Researcher: The target is a Zn-ribbon-containing protein from Methanopyri, possibly one domain of it: MSLRCPRCGGPVRPSLDRLECEECEWSKELRSRPRKDTRLKWMKEYARRFLREEFDDCGVSEVIVRGPRGKGAGYLAATVYVDDHHKAIGKDGSRVKEVEEKLETLADELGVPPVRITVHPSSALGRR

The starting binder is a nanobody, numbered sequentially along its chain: QVQLQESGGGLVQPGGSLRLSCSASGSISSIYAMGWYRQALGKQRELVANILDDGSTYYIDSVKGRFTISRDNAKNMVYLQMNSLKPEDTAVYFCNAFVFYSDDYGDYEFYWGQGTQVTVSS

Computed backbone of the complex, before any changes:
Amino acid sequence: MSLRCPRCGGPVRPSLDRLECEECEWSKELRSRPRKDTRLKWMKEYARRFLREEFDDCGVSEVIVRGPRGKGAGYLAATVYVDDHHKAIGKDGSRVKEVEEKLETLADELGVPPVRITVHPSSALGRR
Amino acid sequence: QVQLQESGGGLVQPGGSLRLSCSASGSISSIYAMGWYRQALGKQRELVANILDDGSTYYIDSVKGRFTISRDNAKNMVYLQMNSLKPEDTAVYFCNAFVFYSDDYGDYEFYWGQGTQVTVSS
């Protein structure tokens, strides 16, 4: 299930008070705070799409987002399967960390756990 | 839960017309928008037209002036009148419903029909 605009079919950015299309003028105001399970669903779907686009130059085969995992509030575990995982990781892991920070802004806005990214070669996808 | 069933596809010559129909059943009171997507061989599924519950419509540029979407709320039907058809319109056309389960909380889902083939060729 994905965040998709009911007007133009484009991507949607969620927040605590509205859903906004990233490609057209459509938006939907929310009168009440969305439930936590809804916000988790939105964050997982947004992260999956965002990561596919962010790592497109590395040859993305699949993105899987699961969770929350870990103790306490935990984290959302994102696994990105790519052809060129060295390029995806970046020098000293810097690219992965930068992408995690971009997603943290939305996670904080939605009040959901942060996303942690693990990169695997595309060949590992078939062993699930 | 919403079920969608398309009809009206077929083979037509360039310049011809077809009318697609889609019936909705199940939990239909929560439908916010209905519309049509299409998928040509080897291509990604793309929006064609939508009609929202307030009656407003949206069309992609390549079909404006040729296609008209309409909705019969009493029968829970949506229609796509396709005029001046071109070979580029050849695709499987899917009915789509966008459902809000709660207006206040933003909880929504998409539902899809099985598709109907439209072929435009000489």

How does it sit?

Modeller: All structures and binding outcomes here are computational estimates, not measurements. The binder's Tyr32, Leu47, Asn50, Leu52, Tyr58 and Phe98 gather around the target's Pro6–Cys8 loop. In CDR3, Phe100 lies against target Leu19, Trp26 and Lys28, while Tyr108, Glu109 and Phe110 meet the target's N-terminal stretch.

Researcher: Would D107S tighten or loosen the grip on the target?

Modeller: Loosen it, by prediction. In CDR3, Asp107 grazes the target's helical Thr38, and serine only brushes Thr38 and Trp42. Binder Tyr105 gains contact with Arg35, but Asn50 loses its hydrogen bond to the target's Arg7 backbone, which may be the greater cost.

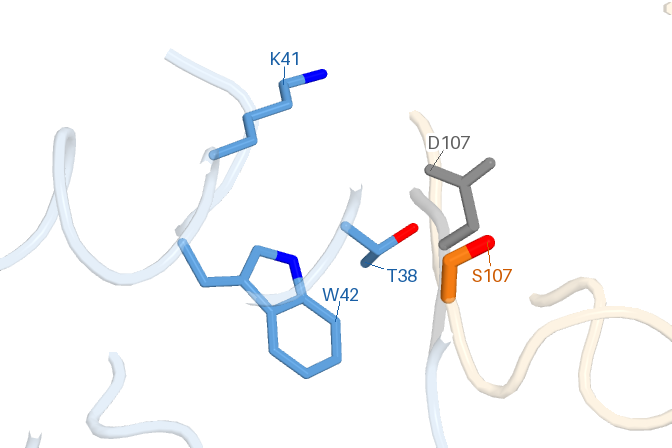
D107S near target Thr38, Lys41 and Trp42, with the old side chain gray, the new one orange and target residues blue. Here and below, any dashes link polar atoms that lie close in one sampled model; the text goes by what most predictions agree on, which may be fewer bonds.

Researcher: Assess whether F98L with E109D damages binding.

Modeller: It does; predicted binding suffers badly. These CDR3 positions originally rest on target Pro6 and Met1, respectively. The mutant has no reliable placement, and the two effects cannot be separated.

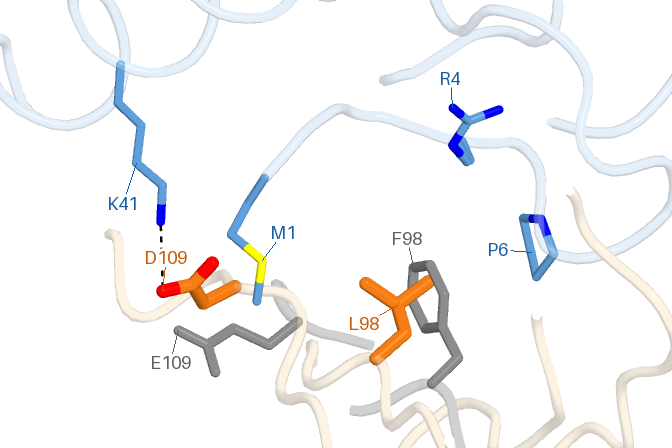
F98L and E109D with target Met1, Arg4, Pro6 and Lys41.

Researcher: Is F98M bad news for binding?

Modeller: Yes, it is predicted to bind worse. Its position on the target is uncertain. Aromatic faces stack well on proline, so flexible methionine may be a poor replacement against target Pro6.

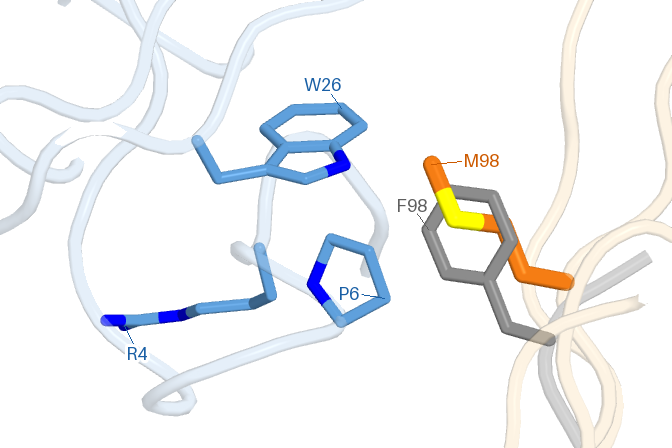
F98M with target Arg4, Pro6 and Trp26.

Researcher: Is binding better after F100T and D104E, or not?

Modeller: Not better; it is computed to be worse, with no dependable pose. Threonine removes the ring lying against target Leu19, Trp26 and Lys28. Glutamate lengthens a CDR3 side chain that skims the target's Leu30–Ser32 loop. Either could be responsible.

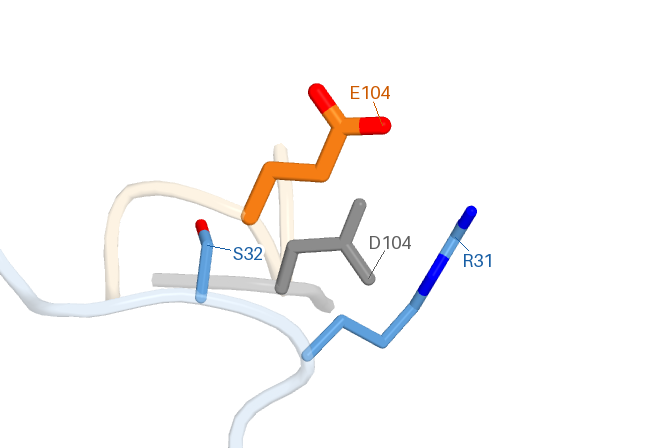
D104E beside target Arg31 and Ser32.

Researcher: Do N50V and F98I reduce affinity?

Modeller: Yes, predicted affinity falls sharply, and the binding arrangement is unclear. Asn50 in CDR2 hydrogen-bonds to the target backbone at Pro6 and Arg7, which valine's side chain cannot do. Isoleucine also removes the aromatic face on Pro6, so both may contribute.

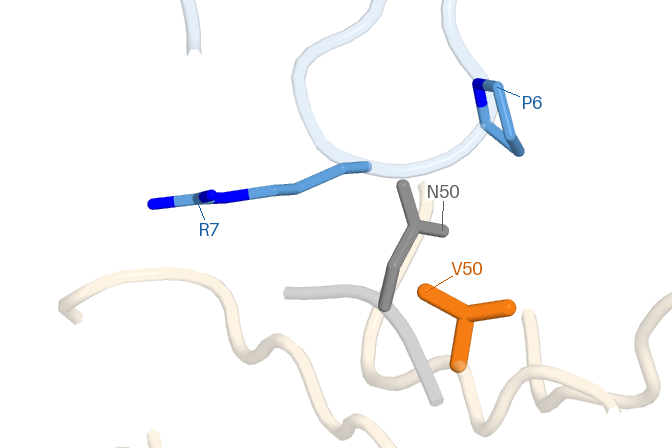
N50V beside target Pro6 and Arg7.

Researcher: Would A33Y tighten or loosen the grip?

Modeller: Loosen it greatly, the model suggests. Ala33 in CDR1 just reaches target Pro6. Tyrosine may crowd that loop, though no trustworthy pose confirms it.

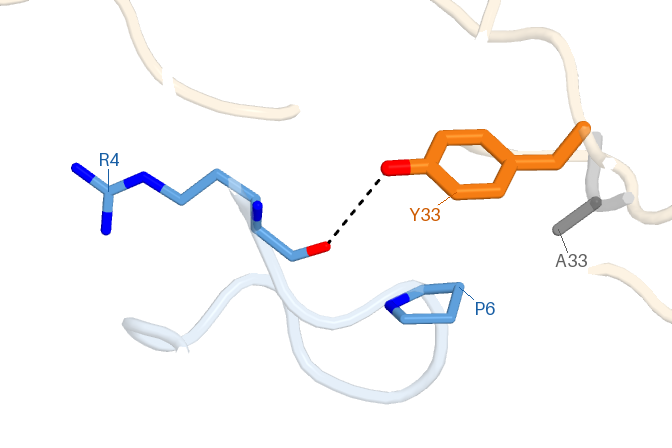
A33Y near target Arg4 and Pro6.

Researcher: Assess whether Y108H with E109D damages binding.

Modeller: It doesn't; predicted binding improves. Tyr108 lies against target Leu3 and Leu19, whereas histidine contacts Ser2, Leu19 and Trp42 and hydrogen-bonds to the Ser2 backbone. Shorter Asp109 leaves Met1 and sits lightly by Ser2 and Lys41. A compact polar ring plausibly suits exposed backbone, but neither substitution is isolated. Both carry forward into the best design so far.

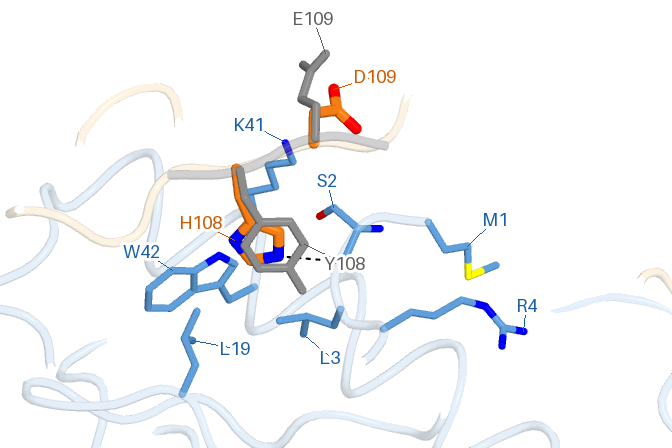
Y108H and E109D with target Met1–Arg4, Leu19, Lys41 and Trp42.

Researcher: Are Y32V and Y105M bad news on top of that?

Modeller: Yes, very bad news for predicted binding. Tyr32 in CDR1 presses against target Pro6 and Trp26 and hydrogen-bonds to Trp26; valine has neither its reach nor its hydroxyl. Methionine replaces a CDR3 ring resting on target Ser32. The mutant cannot be placed confidently, and the blame stays undivided.

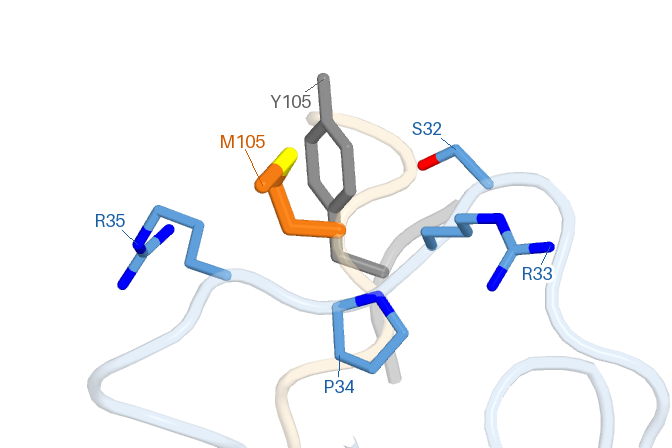
Y105M beside target Ser32, Arg33, Pro34 and Arg35.

Researcher: Is binding better after F100L, or not?

Modeller: No, it is predicted to be much worse. Leucine keeps phenylalanine's contact with target Lys28 but loses Leu19 and Trp26, and binder His108 stops packing against Ser2. Hydrophobicity alone seems insufficient on these strands; the ring's shape may help seat CDR3.

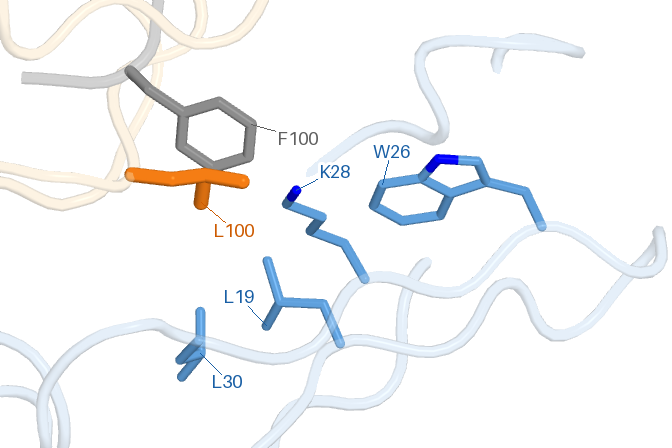
F100L with target Leu19, Trp26, Lys28 and Leu30.

Researcher: Does F100L combined with F110G reduce affinity?

Modeller: Yes, expected affinity drops steeply, and no convincing pose emerges. Glycine strips away the CDR3 side chain covering target Ser2 and Arg4. Since F100L is already costly alone, this says little about glycine.

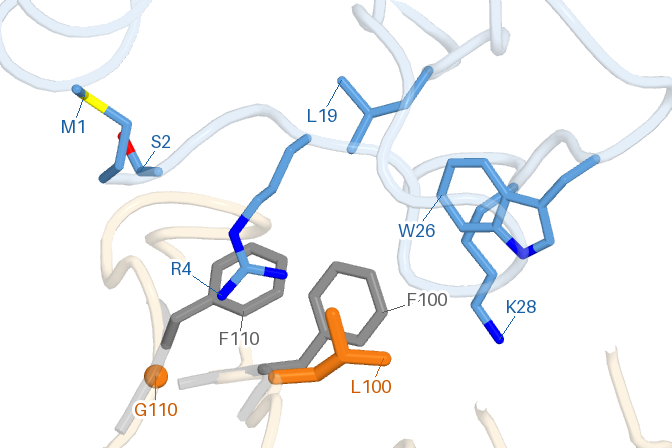
F100L and F110G with target Met1, Ser2, Arg4, Leu19, Trp26 and Lys28.

Researcher: Would L52F and S56F tighten or loosen the grip?

Modeller: Loosen it considerably, as modelled. In CDR2, Leu52 leans on target Arg7, while Ser56 has no consistent contact. The added rings might crowd this region, but the mutant's placement is too uncertain to tell.

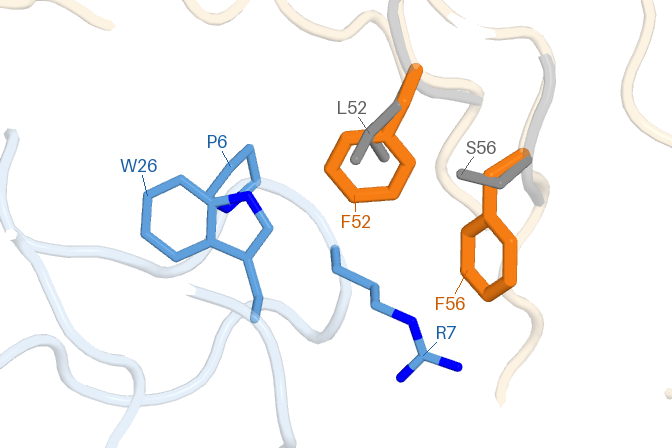
L52F and S56F, laid onto the earlier design's pose, with target Pro6, Arg7 and Trp26.

Researcher: Assess whether Y32S with D107L damages binding.

Modeller: It does; computed binding suffers heavily, without a reliable pose. Serine gives up the ring against target Pro6 and Trp26, and leucine replaces the aspartate now resting on Thr38. Both mutants lacking Tyr32 fare poorly, suggesting it matters, though each includes another substitution.

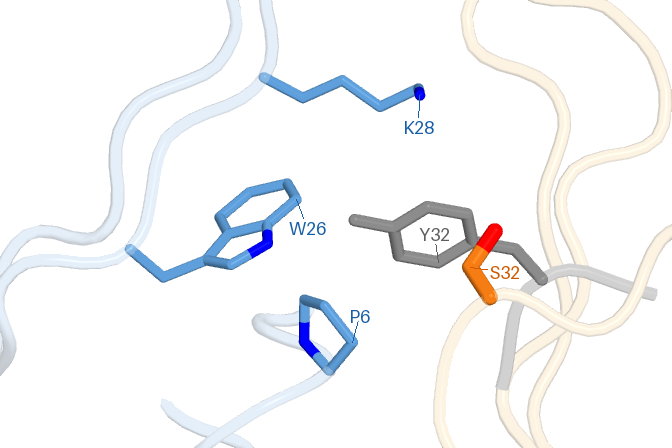
Y32S near target Pro6, Trp26 and Lys28.

Researcher: Are F100Y and F110L bad news?

Modeller: Yes, predicted binding is far weaker. Tyrosine adds a hydroxyl to the ring against target Leu19, Trp26 and Lys28, while leucine removes the ring over Ser2 and Arg4. Poor fit at either site is possible, and the uncertain pose cannot distinguish them.

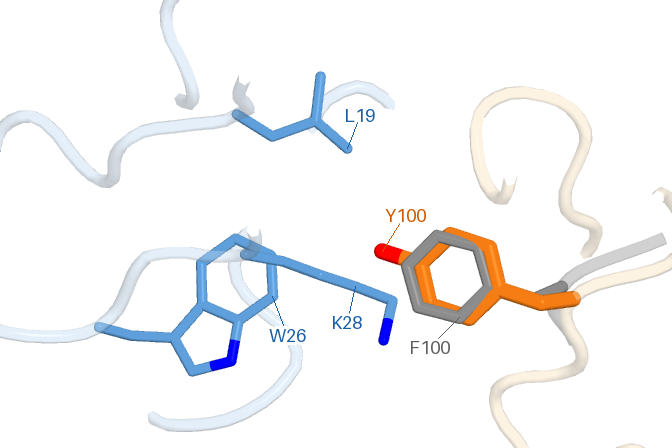
F100Y with target Leu19, Trp26 and Lys28.

Researcher: Is binding better after F110H, or not?

Modeller: Better, yes, in the prediction. Histidine keeps phenylalanine's packing on target Ser2 and Arg4 and adds a hydrogen bond to the Arg4 backbone, which likely explains the gain. Binder Asn50 now also packs against Arg7. Phe100 loses its Trp26 contact, so that contact appears dispensable. F110H joins the best design so far.

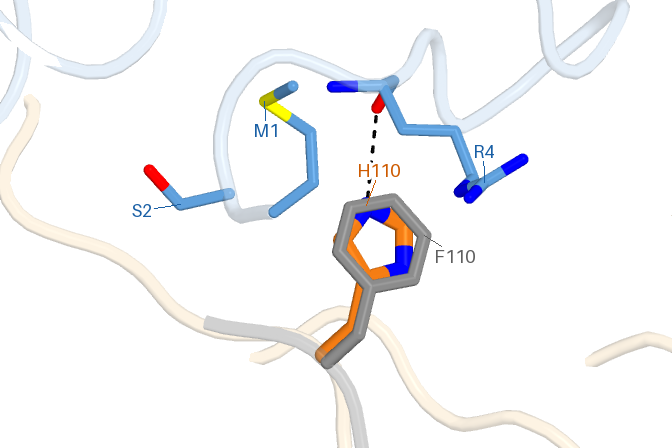
F110H with target Met1, Ser2 and Arg4.

Researcher: Do D103S and Y105T reduce affinity?

Modeller: No, predicted affinity increases. In CDR3, serine trades Asp103's salt bridge with target Lys28 for glancing contact with Lys28, Glu29 and Leu30. Binder Asp104 also loses a salt bridge, with Arg31. However, threonine meets Ser32, Arg33 and Pro34, where tyrosine packs only on Ser32. Smaller side chains may let the loops lie closer, though neither substitution earns separate credit. Both are kept.

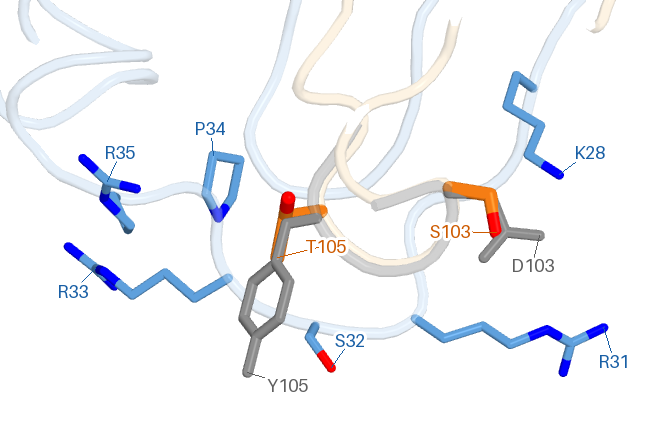
D103S and Y105T with target Lys28 and Arg31–Arg35.

Researcher: Which design is best overall?

Modeller: The one carrying D103S, Y105T, Y108H, E109D and F110H: QVQLQESGGGLVQPGGSLRLSCSASGSISSIYAMGWYRQALGKQRELVANILDDGSTYYIDSVKGRFTISRDNAKNMVYLQMNSLKPEDTAVYFCNAFVFYSSDTGDHDHYWGQGTQVTVSS

It is predicted to bind far better than the start, with a confidently modelled interface. Its Asp104 forms backbone-to-backbone hydrogen bonds with target Arg31 and Ser32, Asp109 makes a salt bridge with Lys41, and framework Tyr37 rests against Arg4.

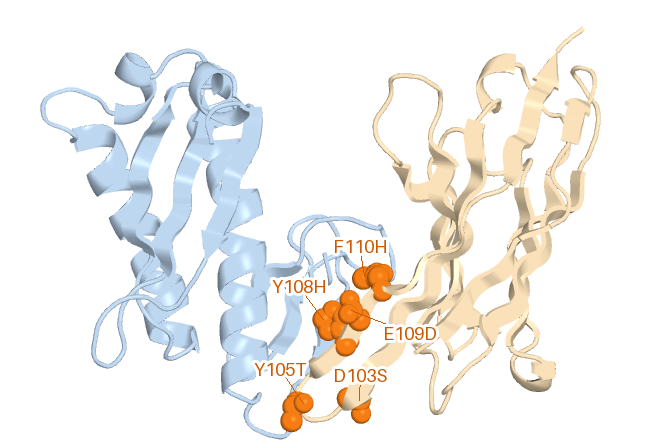
The final complex, target pale blue and binder pale orange, with side chains that differ from the start as orange spheres.

Researcher: What does this target want from a binder?

Modeller: Around the target's Pro6–Cys8 loop, the predictions favor aromatic Tyr32 and Phe98, hydrogen-bonding Asn50 and small Ala33, supported by Leu47, Leu52 and Tyr58. They favor phenylalanine at binder position 100, although its final packing on Lys28 alone does not explain why leucine fares so badly.

Along the target's N-terminal backbone, they favor rings that can hydrogen-bond, His108 and His110, with acidic Asp109 facing Lys41 and Asp107 retained by Thr38. Beside the target's Lys28–Pro34 stretch, they favor small polar Ser103 and Thr105, even at the cost of salt bridges. The evidence for individual positions is firmest at 33, 98, 100, 107 and 110, which are changed singly.

They argue against replacing the rings at 32, 98 and 100 with nonaromatic side chains, and against adding bulk at 33 or at 52 and 56 together.